Side-chain replacements in a minibinder against tRNA 2-thiouridine synthesizing protein A

The target was tRNA 2-thiouridine synthesizing protein A from Novispirillum itersonii.

Target sequence: MASDKTVISAVSPAEAELLDARHLACPLPLFLLRRELLCRPSGAQVWLWATAPATRRDLPDFCADNGFRLLTVQETGEGLKFLVERS

Starting binder sequence: QSSLLMEFFTALFDNEKFFEFYVEKNLEIFNRWVELFESGEVEEMIDEAIEDLRELWEEVEDEEEREELREHLSEVIRVLRRFRRELRLQ

Predicted starting complex, target first:
């Protein structure tokens, strides 16, 4: 009975999923976001949570290069949350 | 500034099996590589990445899985060797 512990959470993915990339250096948050969006159908939305300062600068071009759309940026107590859509 | 990192990680993650199964469990290793690069230790980053990728491959216990990853990781190491060669010629 040695398996990964699954957090038992009732949080529904009815709203956009949150991808926690805090404390990862750029460009890692961008590629994790790309992976998450490409696993989902067109129109899917994901929140990217990141603390690396370059993420704000680099995400717009990264989205354009990959067919994603940056919808909004939300300030938090730690870093920023970016809502991104797979077009 | 980070076009080398973008090219490298694009190549590394351009394999569906690696992308699905090895990315999350190796994030700390990847983050260390970026930290070395950002600190200006670019050749050290390249040397450590080559060694880390070889160890990752060698530690795969299932022979069939090791064989399936062999070509991908070999190609990524060739990319790193090209970067190292270019760095030394500047």
């Amino acid at each position: 009975m040695a398996s990964d512990k699954t957090v038992i959470s009732a949080v529904s993915p009815a709203e956009a999923e949150l991808l926690d990339a805090r404390h990862l250096a750029c460009p890692l948050p961008l590629f994790l976001l790309r992976r998450e969006l490409l696993c989902r159908p067109s129109g899917a939305q994901v929140w990217l949570w990141a603390t690396a300062p370059a993420t704000r600068r680099d995400l717009p071009d990264f989205c354009a290069d990959n067919g994603f759309r940056l919808l909004t940026v939300q300030e938090t107590g730690e870093g920023l949350k970016f809502l991104v859509e797979r077009s | 500034q980070s076009s080398l990192l973008m090219e490298f990680f694009t190549a590394l993650f351009d394999n569906e099996k690696f992308f699905e199964f090895y990315v999350e469990k190796n994030l700390e290793i990847f983050n260390r590589w970026v930290e070395l690069f950002e600190s200006g230790e670019v050749e050290e980053m390249i040397d450590e990445a080559i060694e880390d990728l070889r160890e990752l491959w060698e530690e795969v216990e299932d022979e069939e899985e090791r064989e399936e990853l062999r070509e991908h990781l070999s190609e990524v190491i060739r990319v790193l060797r090209r970067f190292r060669r270019e760095l030394r010629l500047q």

All structures and binding outcomes were computed, and none was checked by experiment.

1. The binder replacements F21->Y and V34->I produced a large rise in predicted affinity over the starting design. Position 21, in helix 2, made no steady target contact with either ring. In helix 3, I34 lay against target A25 and L28 as valine had, while binder N31 lost touch with L28. The extra carbon of isoleucine may have filled this nonpolar site better, although neither replacement was tested alone. This mutant became the reference, the best design so far and the basis for further changes.

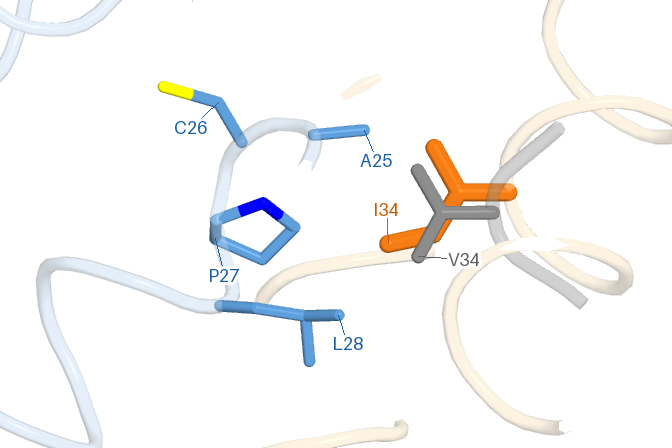
V34->I beside target A25, C26, P27 and L28, with the old side chain gray, the new one orange and the target's residues blue. In every panel, a dashed line is a polar contact in that particular model; the discussion ignores those that don't recur across predictions.

2. After F9->Y and F13->Y, predicted binding was far worse than that of the reference. These helix 1 phenylalanines had covered target L28 and F31, with F9 also reaching P27. The mutant could not be placed reliably on the target. Adding hydroxyls to both rings may have been costly on so nonpolar a surface, and the pair was discarded.

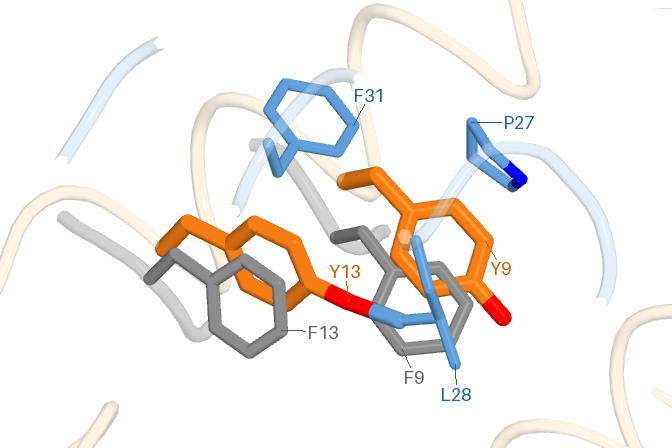
F9->Y and F13->Y near target P27, L28 and F31.

3. Computed against the reference, F13->R with N31->V was strongly negative for binding. Binder N31, in helix 3, had hydrogen-bonded to the backbone of target loop residues H23 and A25 and rested on L24. Valine cannot make such side-chain bonds, and arginine brought a charge where F13 had met hydrophobic residues. No dependable bound structure emerged, and the reference stood.

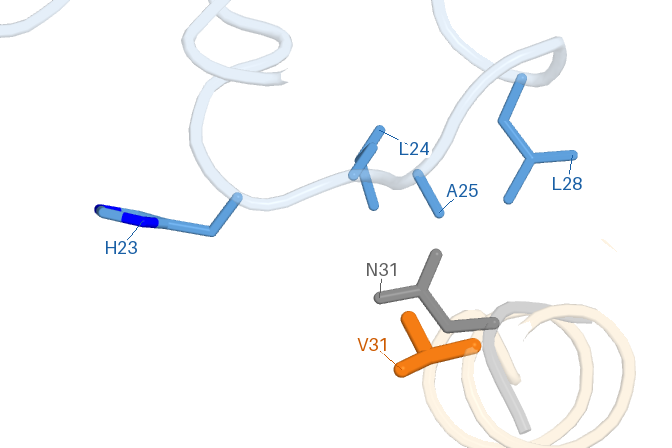
N31->V laid onto the earlier design's pose, with target H23, L24, A25 and L28.

4. With F30->V and N31->A in place, the binder was predicted to fall far short of the reference. In helix 3, V30 still touched target L28, but A31 had no lasting contact. New contacts from binder F13 to target L32 and R35, and a salt bridge from binder E16 to R35, evidently did not compensate. The missing backbone hydrogen bonds were a likely cause, and the mutant was dropped.

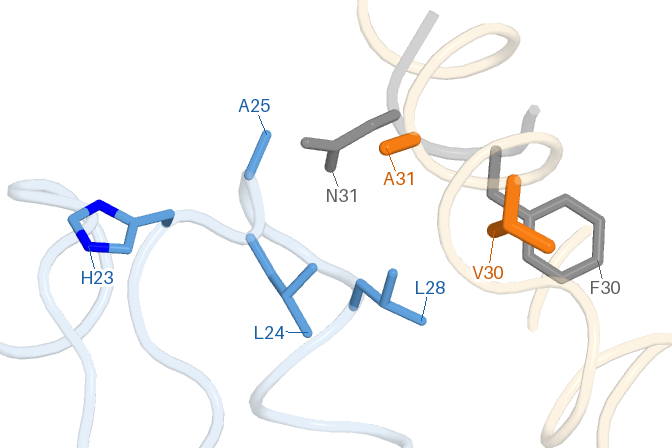
N31->A and F30->V beside target H23, L24, A25 and L28.

5. The F19->M, E20->W mutant roughly maintained its predicted affinity. In helix 2, F19 had spanned target F31, L32 and R35, whereas methionine reached only R35. E20 had merely grazed R35, but tryptophan lay against it and target C39, and binder E24 formed a salt bridge with R35. Gains and losses may have cancelled, and the reference was unchanged.

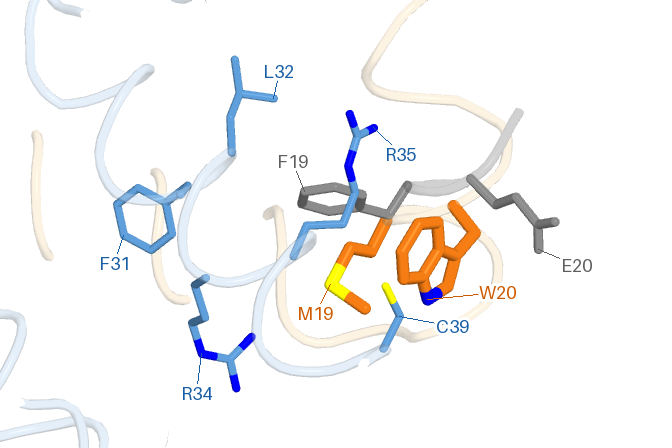
F19->M and E20->W with target F31, L32, R34, R35 and C39.

6. Were F9->Q and F30->L adopted, the target was expected to be held far more weakly. The binder's F9 ring had bridged target P27, L28 and F31, and its F30 ring had also leaned on L28. Polar glutamine was probably a poor substitute on this patch, but the binding mode was too uncertain to show new contacts. Neither replacement was kept.

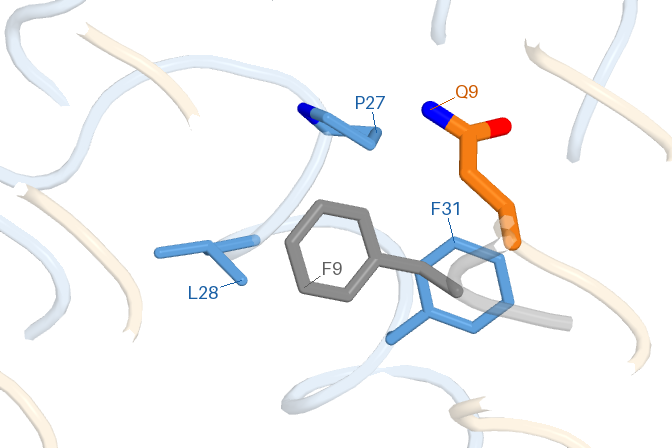
F9->Q laid onto the earlier design's pose, with target P27, L28 and F31.

7. The helix 1 pair L5->M and F9->L registered a steep fall in predicted affinity. M5 only brushed target P27, against which leucine had sat firmly. L9 retained target P27 and F31 but missed L28, and binder N31 lost its bond to target H23. Hydrophobic character alone seemed insufficient at position 9, perhaps because a ring's breadth was needed. The mutant was set aside.

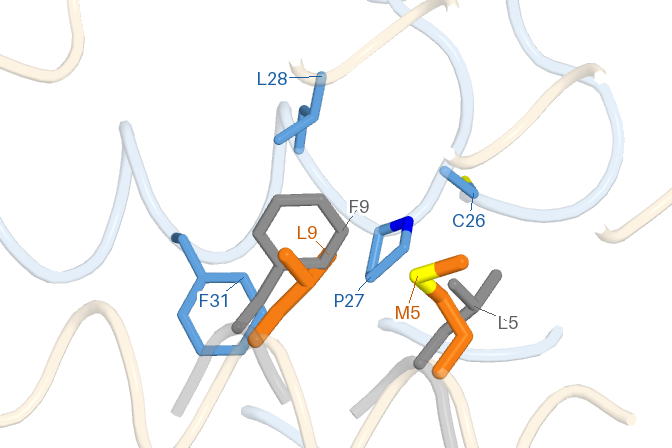
F9->L and L5->M near target C26, P27, L28 and F31.

8. Following T10->F and I34->H, modelled binding was much poorer than that of the reference. In helix 1, F10 added target F62 to threonine's contact with F31. H34 kept target A25 and hydrogen-bonded to the backbone of C26, but gave up L28. The binder also shifted on the target, suggesting that the bulkier side chains did not fit the earlier arrangement. Both were rejected.

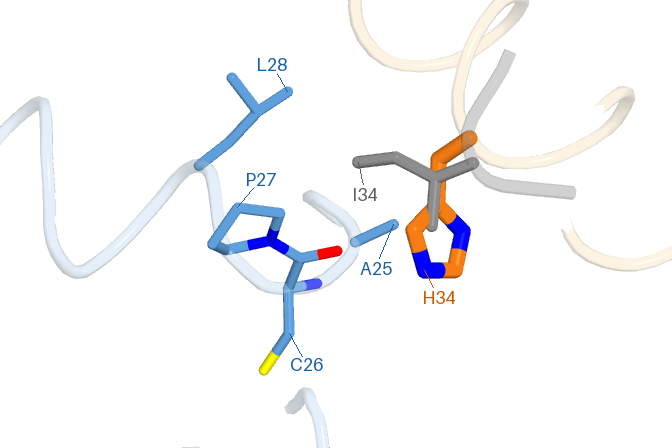
I34->H beside target A25, C26, P27 and L28.

9. For F9->M with N31->Y, the computed outcome was decidedly unfavorable, and the reference remained. A flexible chain replaced the ring over target P27, L28 and F31, while a large ring replaced the small amide bonded to the target loop. Either could have spoiled the fit, and no trustworthy complex was obtained to distinguish them.

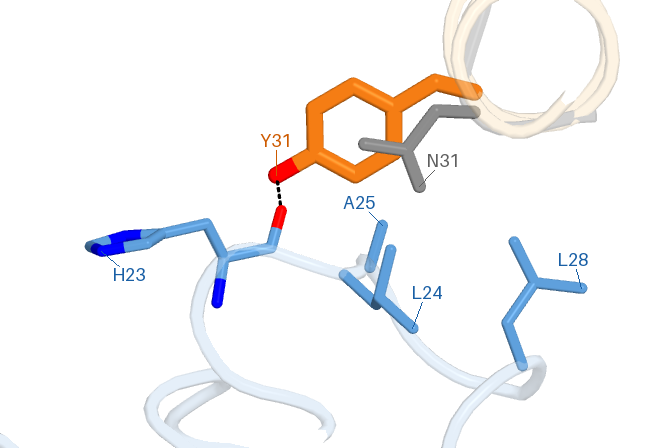
N31->Y with target H23, L24, A25 and L28.

10. Carrying F9->N and F19->L, the binder underperformed the reference by a wide predicted margin. Its position on the target was unresolved. Leucine preserved the nonpolar character of position 19, near target F31, L32 and R35, so the likelier culprit was short, polar asparagine facing the hydrophobic patch. The pair was not retained.

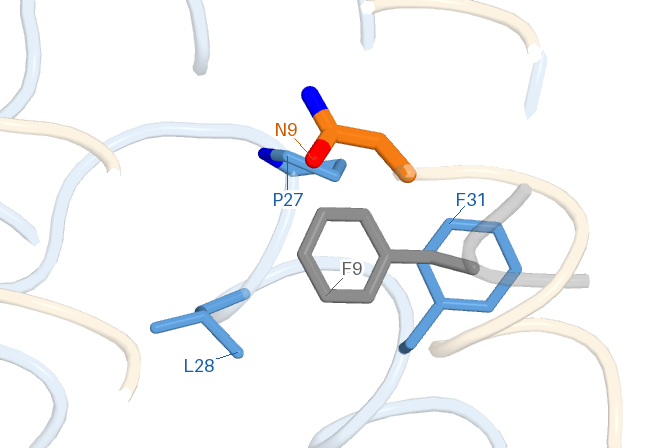
F9->N near target P27, L28 and F31.

11. In the F13->M, E38->W mutant, predicted affinity decreased. M13 stayed on target F31 but lost L28. In helix 3, E38 had scarcely reached target C26, whereas W38 hydrogen-bonded to its backbone. Meanwhile, binder N31 lost its bond to target H23. The new bond apparently did not repay these losses, and the mutant was abandoned.

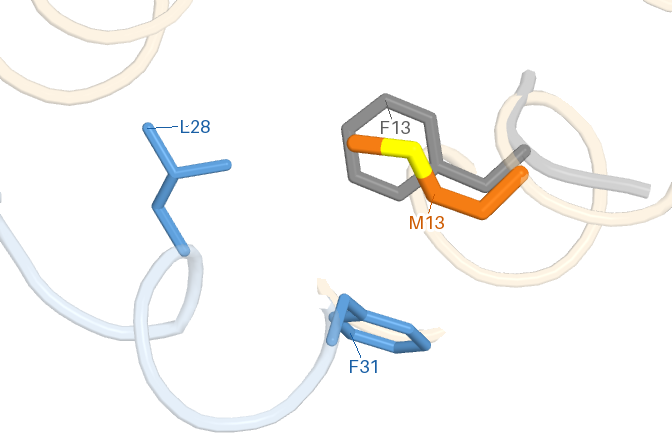
F13->M beside target L28 and F31.

12. Adopting M6->R and N31->L was predicted to loosen the hold on the target greatly. In helix 1, M6 had nestled among target P27, F31 and F62, an unpromising place for a charge. Leucine resembled asparagine in size but lacked the amide that bonded to the target backbone. The model gave no credible docking, and the reference was kept.

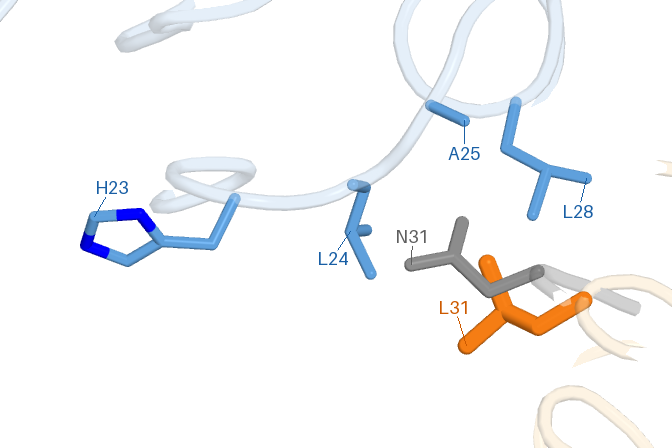
N31->L with target H23, L24, A25 and L28.

13. The replacements T10->I and I34->L brought a sharp drop in computed affinity and were discarded. T10 had touched target F31, and I34 had touched A25 and L28. Both new side chains were nonpolar, yet no convincing bound arrangement was found. The old contacts did not explain this, although leucine's different branching may have mattered.

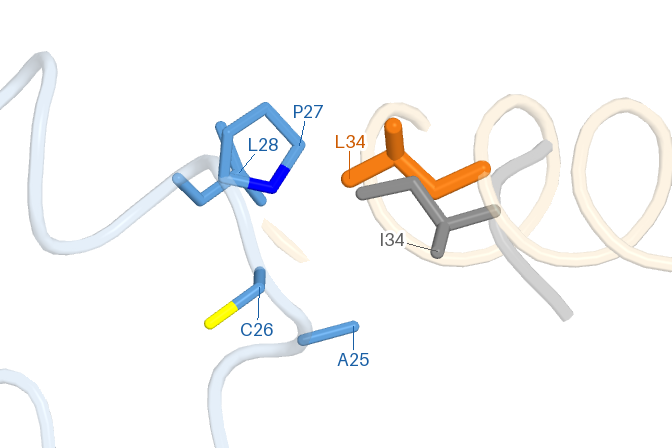
I34->L beside target A25, C26, P27 and L28.

14. With M6->H and F19->Y, predicted binding lay well below that of the reference. H6 kept target P27 and F31 but lost F62. Y19 stayed on target R35 and hydrogen-bonded to the backbone of L32, but no longer packed against F31 or L32. Binder T10 also left target F31. Exchanging nonpolar packing for polar groups appeared unprofitable here, and neither change was kept.

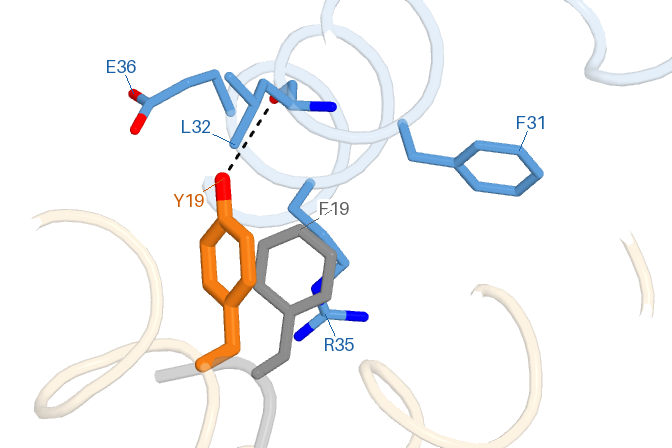
F19->Y with target F31, L32, R35 and E36.

15. Compared with the reference, F19->V with N31->Q was computed to be positive for binding. Q31 preserved the hydrogen bonds to the backbone of target H23 and A25 and the contact with L24, and also reached L28. V19 touched only target R35. Binder M6 gained target L30 and binder E24 formed a salt bridge with R35, while binder F13 and L27 lost target L28 and L24, respectively. The longer amide plausibly added packing without sacrificing hydrogen bonds, although its contribution was not isolated. This mutant became the reference.

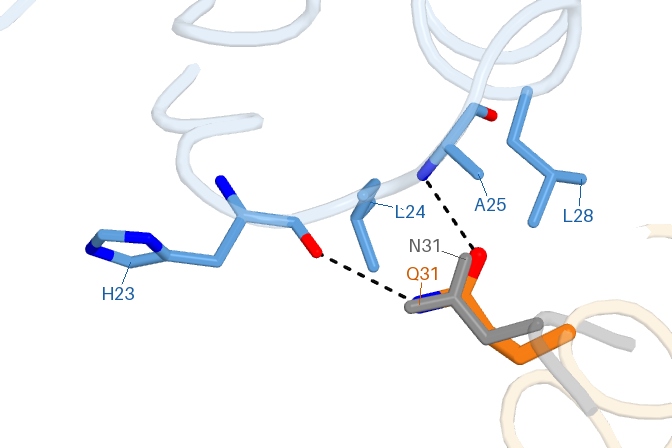
N31->Q beside target H23, L24, A25 and L28.

16. Given S2->R and V19->H, the binder was predicted to trail the new reference by far. Position 2, in helix 1, had no persistent target contact before or after. H19 kept valine's packing on target R35 and added a hydrogen bond to it, while binder M6 lost target L30. These modest changes hardly explained so large a loss. The mutant was rejected.

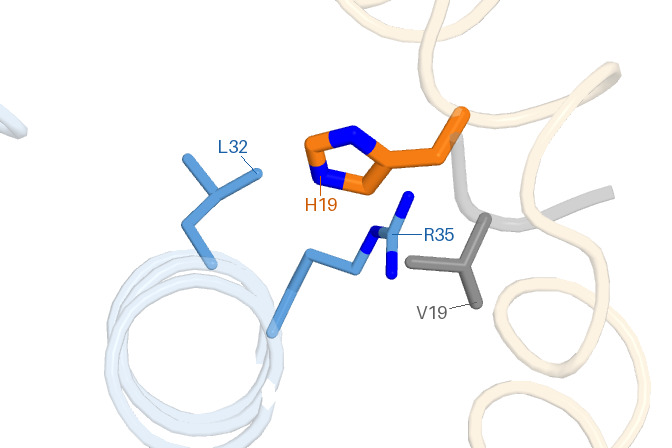
V19->H near target L32 and R35.

17. The predicted affinity of the M6->Q, F13->Y mutant decreased greatly. M6 had fitted against target P27, L30, F31 and F62, but glutamine only skimmed P27, F31 and F62. Y13 remained on target F31, and the salt bridge from binder E24 to target R35 disappeared. Lost hydrophobic packing at position 6 was the most plausible cause, and the reference stood.

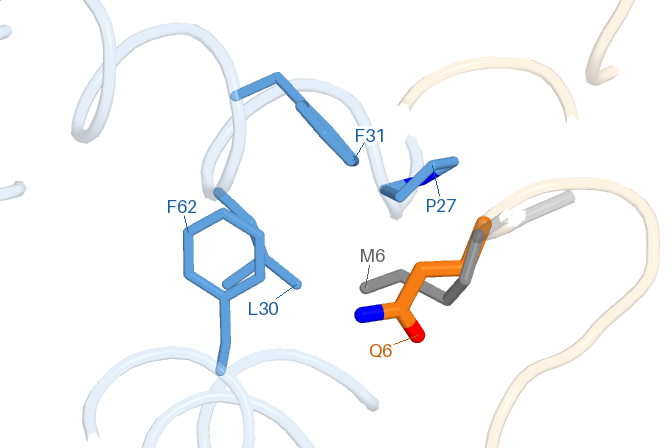
M6->Q among target P27, L30, F31 and F62.

18. If F9->Y and E24->H were adopted, the target was expected to be held more weakly. Y9 retained the ring's contacts with target P27, L28 and F31. In the binder loop before helix 3, H24 lost the salt bridge to target R35 and only grazed target K5. Binder M6 and Q31 also lost target L30 and L28, respectively. Either the missing charge or the added hydroxyl could have been responsible, and the pair was dropped.

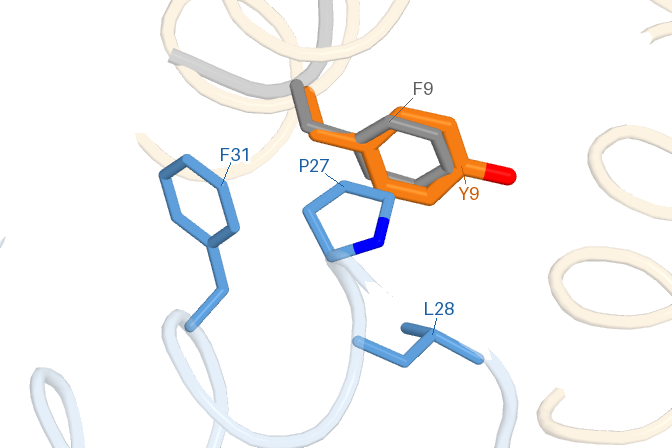
F9->Y over target P27, L28 and F31.

The best design overall was mutant 15, which carried F19->V, F21->Y, N31->Q and V34->I. Its interface was modelled with confidence, and its predicted binding far exceeded that of the starting design.

Final binder sequence: QSSLLMEFFTALFDNEKFVEYYVEKNLEIFQRWIELFESGEVEEMIDEAIEDLRELWEEVEDEEEREELREHLSEVIRVLRRFRRELRLQ

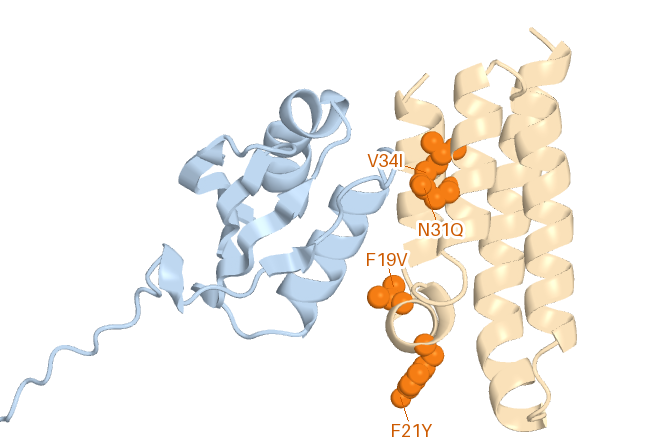
The final complex, with the target pale blue, the binder pale orange and the side chains that differ from the start as orange spheres.

Because replacements came in pairs, preferences at single positions remained inferences. The predictions favored nonpolar cover for target P27, L28, L30, F31 and F62, supplied by binder L5, M6, F9, F13 and F30, with small T10 alongside. At the target loop they favored an amide at binder position 31, bonding to the backbone of H23 and A25, with glutamine in the best design. They also favored isoleucine at position 34, against target A25, P27 and L28. At target R35, a nonpolar residue at binder position 19, which need not be aromatic, and an acid at position 24 were well suited.

The predictions disfavored mutants with polar or charged residues at position 6, other residues in place of F9 or F13, no amide at 31, larger side chains at 10, histidine or leucine at 34, or polar rings at 19. Extra hydrogen bonds generally did not rescue designs that had given up hydrophobic packing.